# Side-chain changes in a minibinder against ribonuclease VapC

The binder covered a mixed surface on the bacterial ribonuclease VapC, where hydrophobic side chains from helices, strands and loops lay among charged and polar ones. The structures and outcomes here were all computed, and none was measured at the bench.

Target sequence: MSTHLVDANVLIALLIPDHEHHKAAESWAGGLAEEDLIASDSVVEGAFTRYAVRIGHRAAQVQYALRRVHEMPRWRFWPDVLPYADCDLATVRGHRQVTDSYLASLARHHGGRLTTFDRALAARFPDIVDLVGSGHPGK

Starting binder, 92 residues: MEEAERRLEKIIEEAERKLEKAEEEEEEYDDDEGDGFFSWFLLTIAILMVILAAIIEDMPPPLAKRARALIKAFEKLEERREERRKRKREEQ

Folding the sequences together gives this model.
């Protein structure tokens, strides 16, 4: 059994059905073992909320959707209990890599994995980060 | 507003296609591998039904009617699947 934290872009792609990368996120989820779980935290849910409001949804609608998703047995909400003083920032070279490194550290802290579309992030944490589309079928 | 309605219609059409596929594949011949993939496919549809339920009050009436039908049809599919999982456990 593995629990898979999704980064903000994967969460958005998974929950927004007309998103450009929705099919890739759906296919990734379809490859998970039956006993596996998907996780989110406040950081990625905050990014999802901002995106959903940006494209026209009311905040209350987003909250309703998140509450219902949290009730799904295959979903976990992970508290952001890892202090930044304790996460792995050794490979950070620029400010845009900070949040991704925190999420990888949080996944490790919870004994899970992180899923991303970002090849550079997967290369920085190859032991724990999975890239969407690795092992993609030829169709 | 026209852009928002087109996006809603696309979302509903995709949900209709996914549910139709799920109903067609419910009669999977090969249990183990199909059950695992099918289970996750159903989760993505469940998420979609939650999204539809969250925004249904803002839909024009024809789209809202289609969304309610999808949500109900998915509930029936989940009920049939839960009965099937129950029978498999009892056969162990």
């Amino acid at each position: 059994m593995s629990t898979h934290l999704v980064d903000a872009n994967v969460l958005i792609a998974l929950l927004i059905p007309d998103h450009e990368h929705h099919k890739a996120a759906e296919s990734w989820a379809g490859g998970l073992a039956e006993e596996d779980l998907i996780a989110s935290d406040s950081v990625v849910e905050g990014a999802f909320t901002r995106y959903a409001v940006r494209i026209g949804h009311r905040a209350a609608q987003v909250q309703y959707a998140l509450r219902r998703v949290h009730e799904m047995p295959r979903w976990r909400f992970w508290p952001d209990v890892l202090p930044y003083a304790d996460c792995d920032l050794a490979t950070v070279r620029g400010h845009r890599q900070v949040t991704d490194s925190y999420l990888a550290s949080l996944a490790r802290h919870h004994g899970g994995r992180l899923t991303t579309f970002d090849r550079a992030l997967a290369a920085r944490f190859p032991d724990i980060v999975d890239l969407v589309g690795s092992g993609h079928p030829g169709k | 507003m026209e852009e928002a309605e087109r996006r809603l219609e696309k979302i509903i059409e995709e949900a209709e296609r996914k549910l139709e596929k799920a109903e067609e594949e419910e009669e999977e011949y090969d249990d183990d591998e199909g059950d695992g993939f099918f289970s996750w496919f159903l989760l993505t549809i469940a998420i979609l039904m939650v999204i539809l339920a969250a925004i249904i009050e803002d839909m024009p009436p024809p789209l809202a009617k289609r969304a309610r039908a999808l949500i109900k049809a998915f509930e029936k599919l989940e009920e049939r699947r839960e009965e099937r999982r129950k029978r498999k456990r009892e056969e162990q």

The binder's second helix made most of the contacts, with help from the first and a little from the third. Each trial altered the incumbent, meaning the best design so far, and was compared with it. Changes always refer to the binder.

## Trial 1: Phe41Ile and Glu57Gln

Phe41Ile with Glu57Gln was predicted to destabilize the complex, and both were dropped. Position 41, in the second helix, had no steady target contact with either residue. Further along, Gln57 replaced a salt bridge to target Arg58 with a hydrogen bond. Losing the charge may have mattered, but neither change was tested alone.

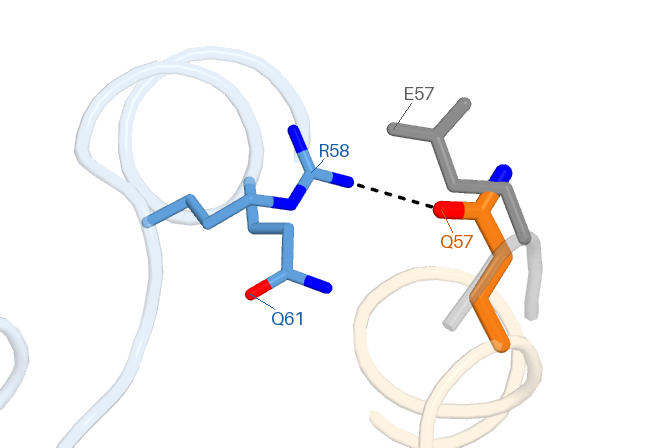
Glu57Gln beside target Arg58 and Gln61, with the old side chain gray, the new one orange and target residues blue. Throughout, dashed lines are the polar contacts of just the one model drawn; the discussion ignores those that don't recur across predictions.

## Trial 2: Ala54Val

With Ala54Val, predicted binding was weaker. Ala54, in the second helix, had rested against target Tyr64 and hydrogen-bonded through its backbone to target Gln61. Valine touched both but lost the bond, and binder Ala53 came off Tyr64. The branched side chain probably needed more room than the site offered, and alanine stayed.

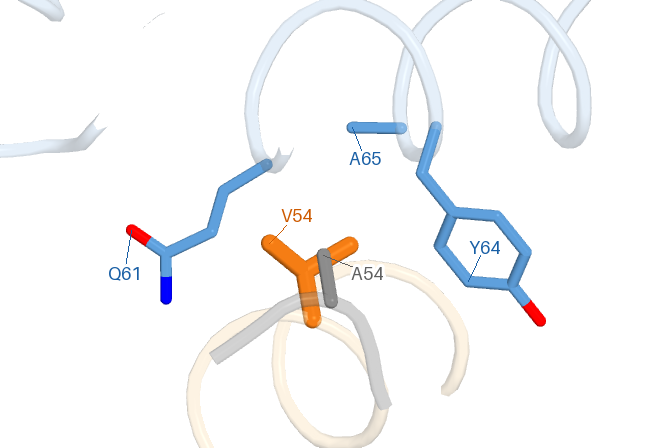
Ala54Val with target Gln61, Tyr64 and Ala65.

## Trial 3: Lys18His and Arg85His

The pair Lys18His and Arg85His ranked worse and was discarded. In the first helix, Lys18 had formed a salt bridge with target Glu26 and a hydrogen bond with target His22, whereas histidine touched and hydrogen-bonded only Glu26. In the third helix, His85 lost arginine's salt bridge to target Glu34. Shorter and mostly uncharged, histidine was plausibly a poor substitute at either site or both.

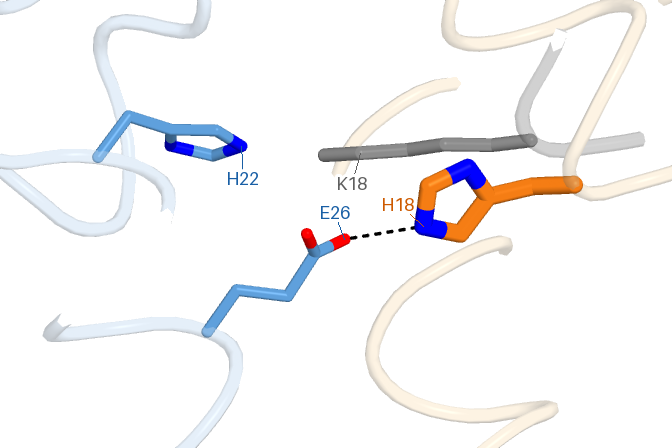
Lys18His near target His22 and Glu26.

## Trial 4: Trp40Leu and Ala54Val

Computed binding went down sharply with Trp40Leu and Ala54Val, and neither was kept. No reliable binding geometry emerged. Trp40, in the second helix, had spread over target Ala29, Leu32, Asp36, Leu37, Ile38 and Arg74, hydrogen-bonding to the backbone of Leu32 and Ala33. Since Ala54Val alone had cost less, losing that broad indole ring probably added to the damage.

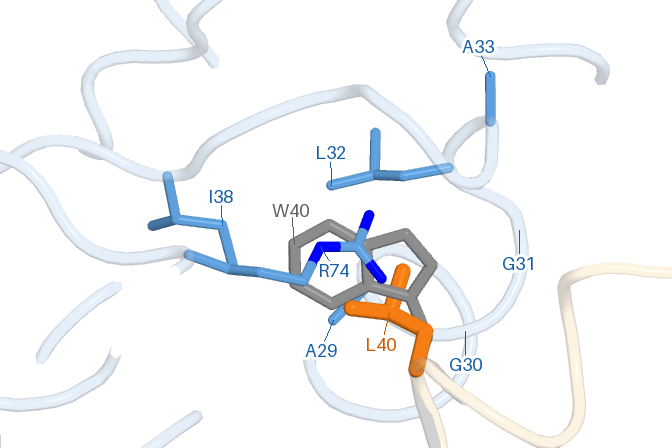
Trp40Leu among target Ala29, Gly30, Gly31, Leu32, Ala33, Ile38 and Arg74.

## Trial 5: Ala46Met and Ala54Thr

Together, Ala46Met and Ala54Thr were predicted to impair binding severely, so the incumbent stood. Ala46, in the second helix, had only grazed target Met72, and the variant's placement was too uncertain to give new contacts. Threonine branches like valine and may have crowded target Gln61 and Tyr64, though methionine could also have been responsible.

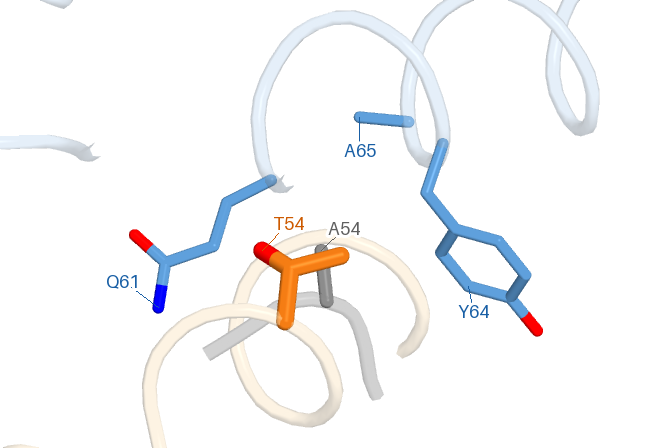
Ala54Thr facing target Gln61, Tyr64 and Ala65.

## Trial 6: Glu14Leu and Ile47Leu

Glu14Leu plus Ile47Leu left predicted binding about the same, and the pair was not adopted. In the first helix, Leu14 gave up a salt bridge to target Lys23, removed a like charge near target Glu26 and touched target Pro17. In the second, Leu47 kept isoleucine's contacts with target Leu15 and Met72 and added Leu14, Val69 and Trp75. The wider contact brought no net gain.

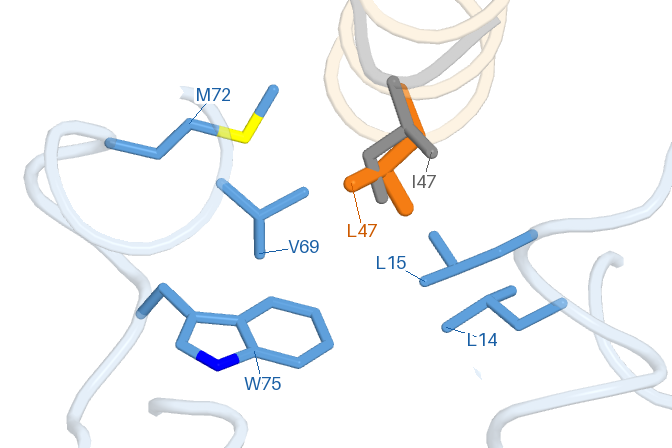
Ile47Leu amid target Leu14, Leu15, Val69, Met72 and Trp75.

## Trial 7: Ile47Trp and Asp58Gln

Predicted binding weakened with Ile47Trp and Asp58Gln, and both were set aside. Tryptophan extended position 47's reach to target Leu14, Ile38 and Trp75. Further along the helix, Gln58 traded a salt bridge to target Arg58 and a hydrogen bond to target Gln61 for a bond to target His57. Either excess bulk or the missing charge could explain the result.

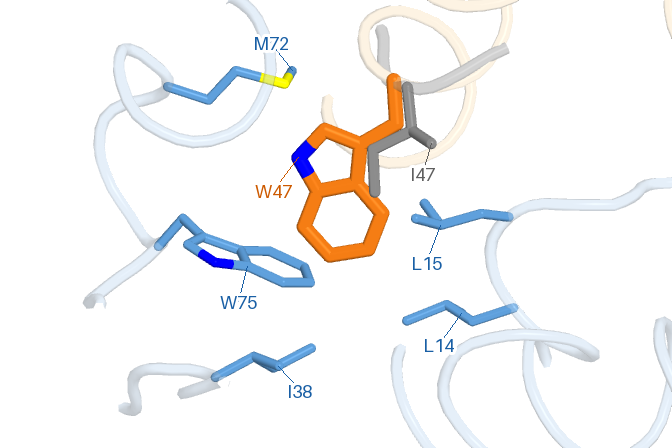
Ile47Trp with target Leu14, Leu15, Ile38, Met72 and Trp75.

## Trial 8: Thr44Leu

Thr44Leu was predicted to stabilize the complex and became part of the incumbent. Threonine, in the second helix, had leaned on target Glu26, and leucine reached target Ala29 as well. The longer nonpolar side chain likely covered this target helix better, and leucine also favors helical structure more than threonine does.

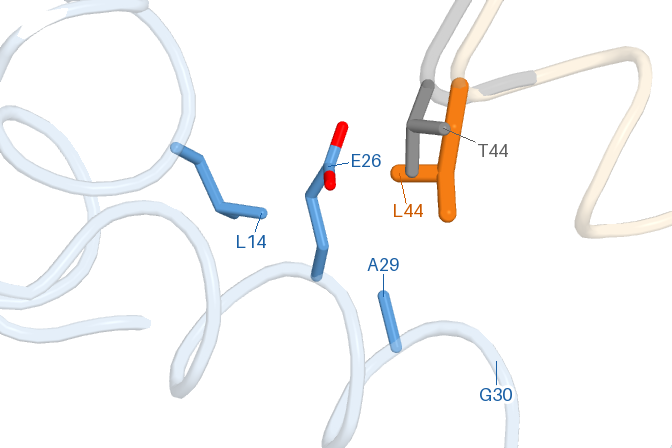
Thr44Leu against target Leu14, Glu26, Ala29 and Gly30.

## Trial 9: Ala54Asn

Ala54Asn ranked far worse and was rejected. Asparagine touched target Gln61 and Tyr64 and hydrogen-bonded to the Gln61 backbone, but binder Ala53 lost Tyr64 and binder Leu44 lost target Ala29. As with valine, the added size seemed to disturb how the helix sat, and a polar group did not compensate.

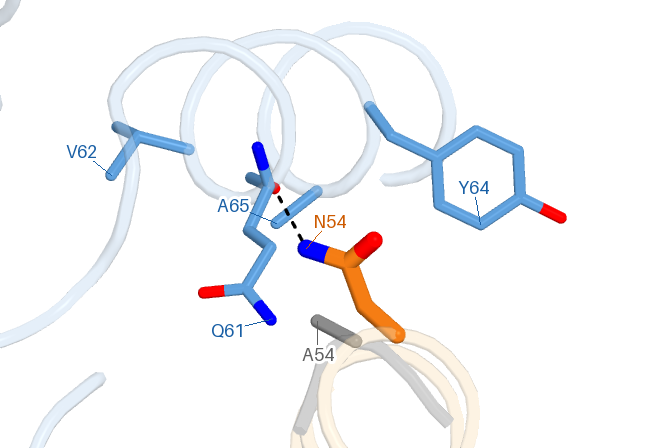
Ala54Asn beside target Gln61, Val62, Tyr64 and Ala65.

## Trial 10: Asp58Leu

Asp58Leu sent computed binding steeply down, so aspartate stayed. Leucine still lay against target Arg58 and Gln61 but could form neither the salt bridge nor the hydrogen bond. With this change isolated, the result suggested that the polar patch needed a complementary partner, ideally an acid.

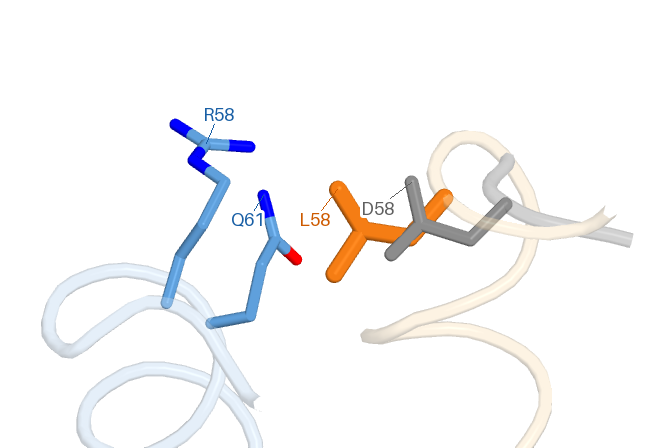
Asp58Leu next to target Arg58 and Gln61.

## Trial 11: Leu43Phe

Predicted binding was stronger with Leu43Phe, which was carried forward. Leucine, in the second helix, had contacted target Met72 and Arg74, and phenylalanine added target Trp75. Its flat, nonpolar ring probably filled the space among those side chains more completely.

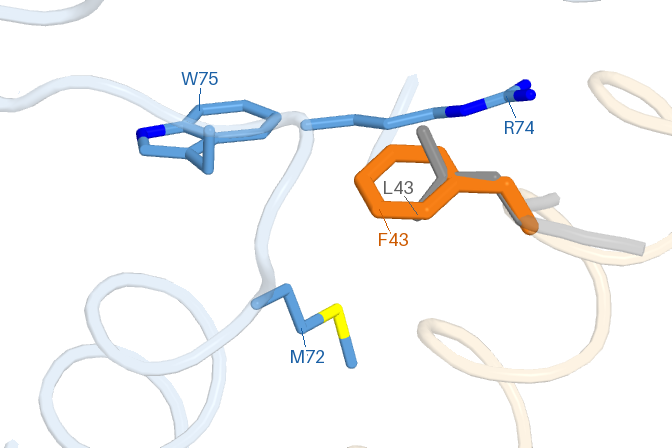
Leu43Phe with target Met72, Arg74 and Trp75.

## Trial 12: Ser39Ala and Ile47Leu

Ser39Ala with Ile47Leu ranked better, and both joined the incumbent. Ala39, early in the second helix, lost serine's hydrogen bond to target Arg74. Leu47 kept target Leu15 and Met72 but lost Trp75, which isoleucine had reached by then, while binder Ile51 gained Leu15. These contacts did not clearly explain the gain. Both new residues favor helices, which may have helped, but neither could be credited alone.

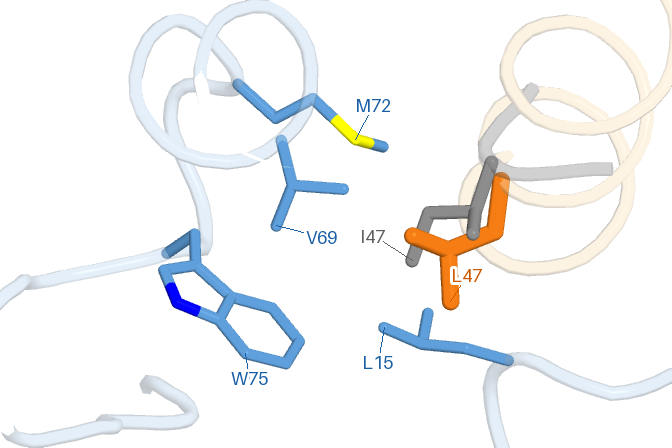
Ile47Leu near target Leu15, Val69, Met72 and Trp75.

## Trial 13: Gly36Lys and Ile55Leu

The combination of Gly36Lys and Ile55Leu was predicted to impair binding and went no further. In the loop before the second helix, Lys36 touched target Glu34 more than glycine had, without forming a salt bridge. Position 55 only brushed target His57 and Gln61 before and after. Elsewhere, binder Ile11 lost target Asp18 and binder Ile51 lost target Leu15, but the cause remained unclear.

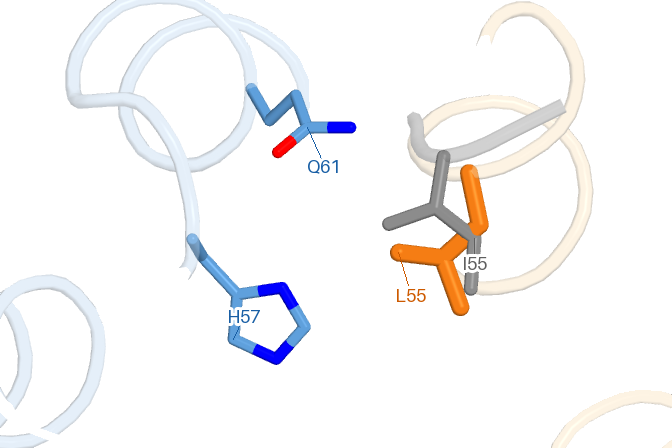
Ile55Leu by target His57 and Gln61.

## Trial 14: Ala54Ile

Ala54Ile was predicted to destabilize the complex greatly and was not retained. Isoleucine preserved the backbone hydrogen bond to target Gln61 and touched Gln61, Tyr64 and Ala65, yet its binder neighbors Ile51 and Ala53 lost contacts. Because the bond survived, bulk was the likelier common problem at position 54.

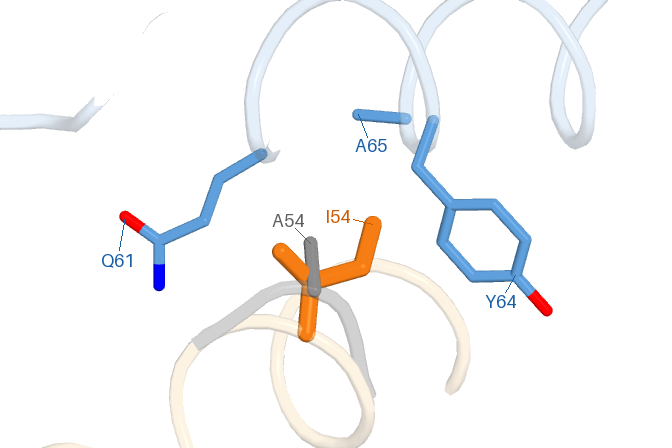
Ala54Ile against target Gln61, Tyr64 and Ala65.

## Trial 15: Phe43Glu and Leu44Tyr

With Phe43Glu and Leu44Tyr, predicted binding was much weaker, and the incumbent remained. Glu43 abandoned target Ile38, Met72, Arg74 and Trp75 for Pro73, while Tyr44 moved from target Glu26 and Ala29 to Leu15 and His22. The binder shifted, and its Trp40 lost part of its hold. A charge at a largely nonpolar site, an oversized neighbor, or both may have displaced it.

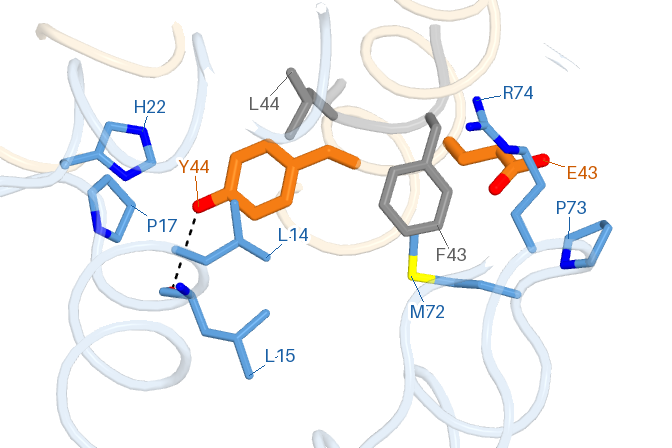
Leu44Tyr and Phe43Glu with target Leu14, Leu15, Pro17, His22, Met72, Pro73 and Arg74.

## Trial 16: Phe43Tyr

Computed binding went down with Phe43Tyr, so phenylalanine stayed. Tyrosine kept target Met72 and Arg74 and hydrogen-bonded to the Trp75 backbone, but no longer packed against Ile38 or Trp75. Binder Trp40 also lost target Asp36 and Leu37. Accommodating the hydroxyl apparently cost more than its bond returned.

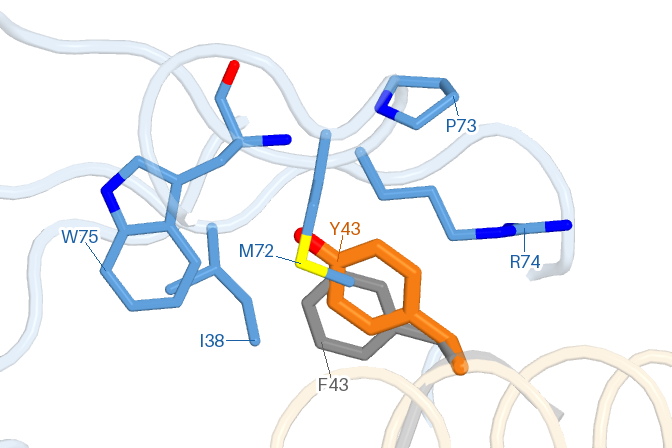
Phe43Tyr among target Ile38, Met72, Pro73, Arg74 and Trp75.

## Trial 17: Val50Ile and Ile51Tyr

Val50Ile and Ile51Tyr together were predicted to improve binding, and both were kept. In the middle of the second helix, Ile50 retained target Ala65 and Arg68 and added Val69 and Met72. Tyr51 held target Pro17 and exchanged Leu15 for His57. Fuller nonpolar packing and an aromatic ring against proline and histidine were both plausible benefits, but their shares were unknown.

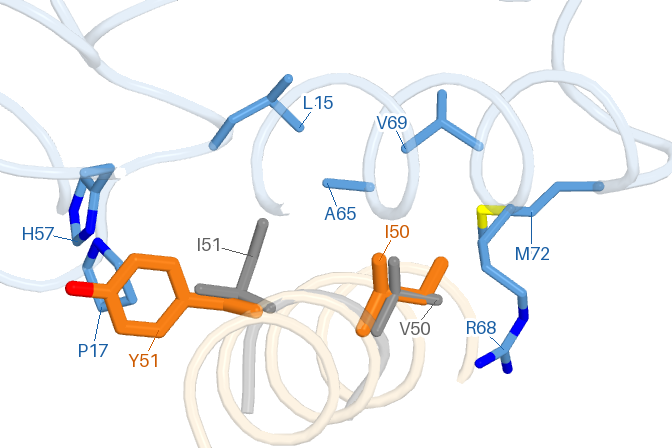
Val50Ile and Ile51Tyr with target Leu15, Pro17, His57, Ala65, Arg68, Val69 and Met72.

## Trial 18: Glu14Leu

On its own, Glu14Leu ranked about level with the incumbent and was not taken up. The salt bridge to target Lys23 disappeared, and leucine found no lasting contact. That ion pair seemed to contribute little, perhaps because water competed for both charges.

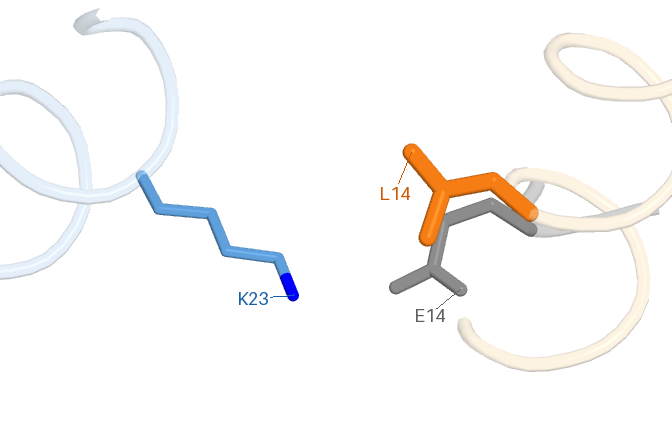
Glu14Leu near target Lys23.

## Trial 19: Ala53Gly

Ala53Gly made little difference to computed binding, and alanine was retained. Glycine scarcely reached target Tyr64, and binder Glu57 lost its salt bridge to target Arg58. The loss of Ala53's contact in earlier trials was therefore more likely a sign of a disturbed helix than the cause of weaker predictions.

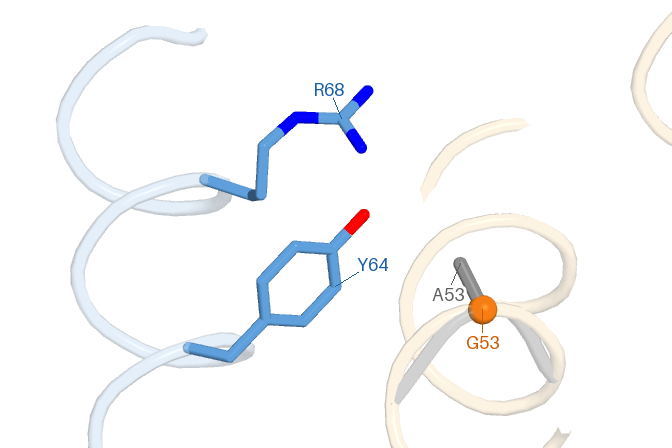
Ala53Gly beside target Tyr64 and Arg68.

## The final design

The best design overall came from trial 17 and carried Ser39Ala, Leu43Phe, Thr44Leu, Ile47Leu, Val50Ile and Ile51Tyr, all in the second helix. It ranked far better than the start, with a confidently predicted interface.

Final sequence: MEEAERRLEKIIEEAERKLEKAEEEEEEYDDDEGDGFFAWFLFLIALLMIYLAAIIEDMPPPLAKRARALIKAFEKLEERREERRKRKREEQ

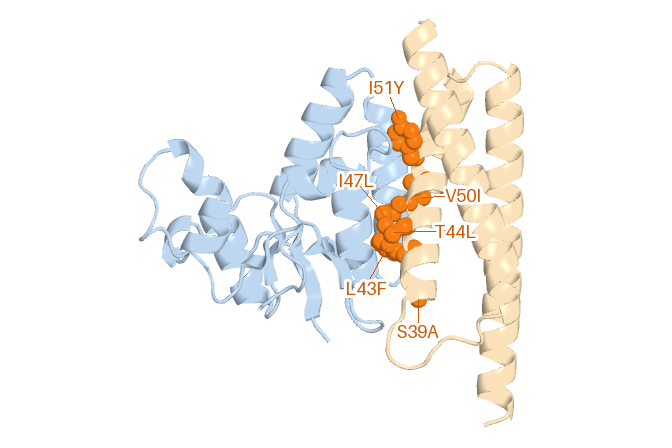
The whole final complex, with the target pale blue, the binder pale orange and side chains differing from the start as orange spheres.

## What this target wanted from a binder

The predictions favored a helix with a well-fitted hydrophobic face. Binder Trp40 spanned target Leu32, Ile38 and Arg74, Phe43 lay against target Met72 and Trp75, and Leu44 covered target Glu26 and Ala29. Binder Leu47, Ile50 and Tyr51 continued that face over target Leu15, Val69 and Pro17, although they succeeded only as parts of paired changes.

Further along, the predictions favored a small alanine at binder position 54 and an aspartate at 58, facing target Arg58 and Gln61. Binder Glu57 and Lys18 also met opposite charges, with less certain value, while Glu14 and Ala53 tolerated the replacements tried. The changes to avoid were anything larger at 54, a hydrophobe at 58, a polar group at 43 and probably a smaller residue at 40. Extra contacts or hydrogen bonds did not reliably improve predicted binding, particularly when neighboring residues lost their fit.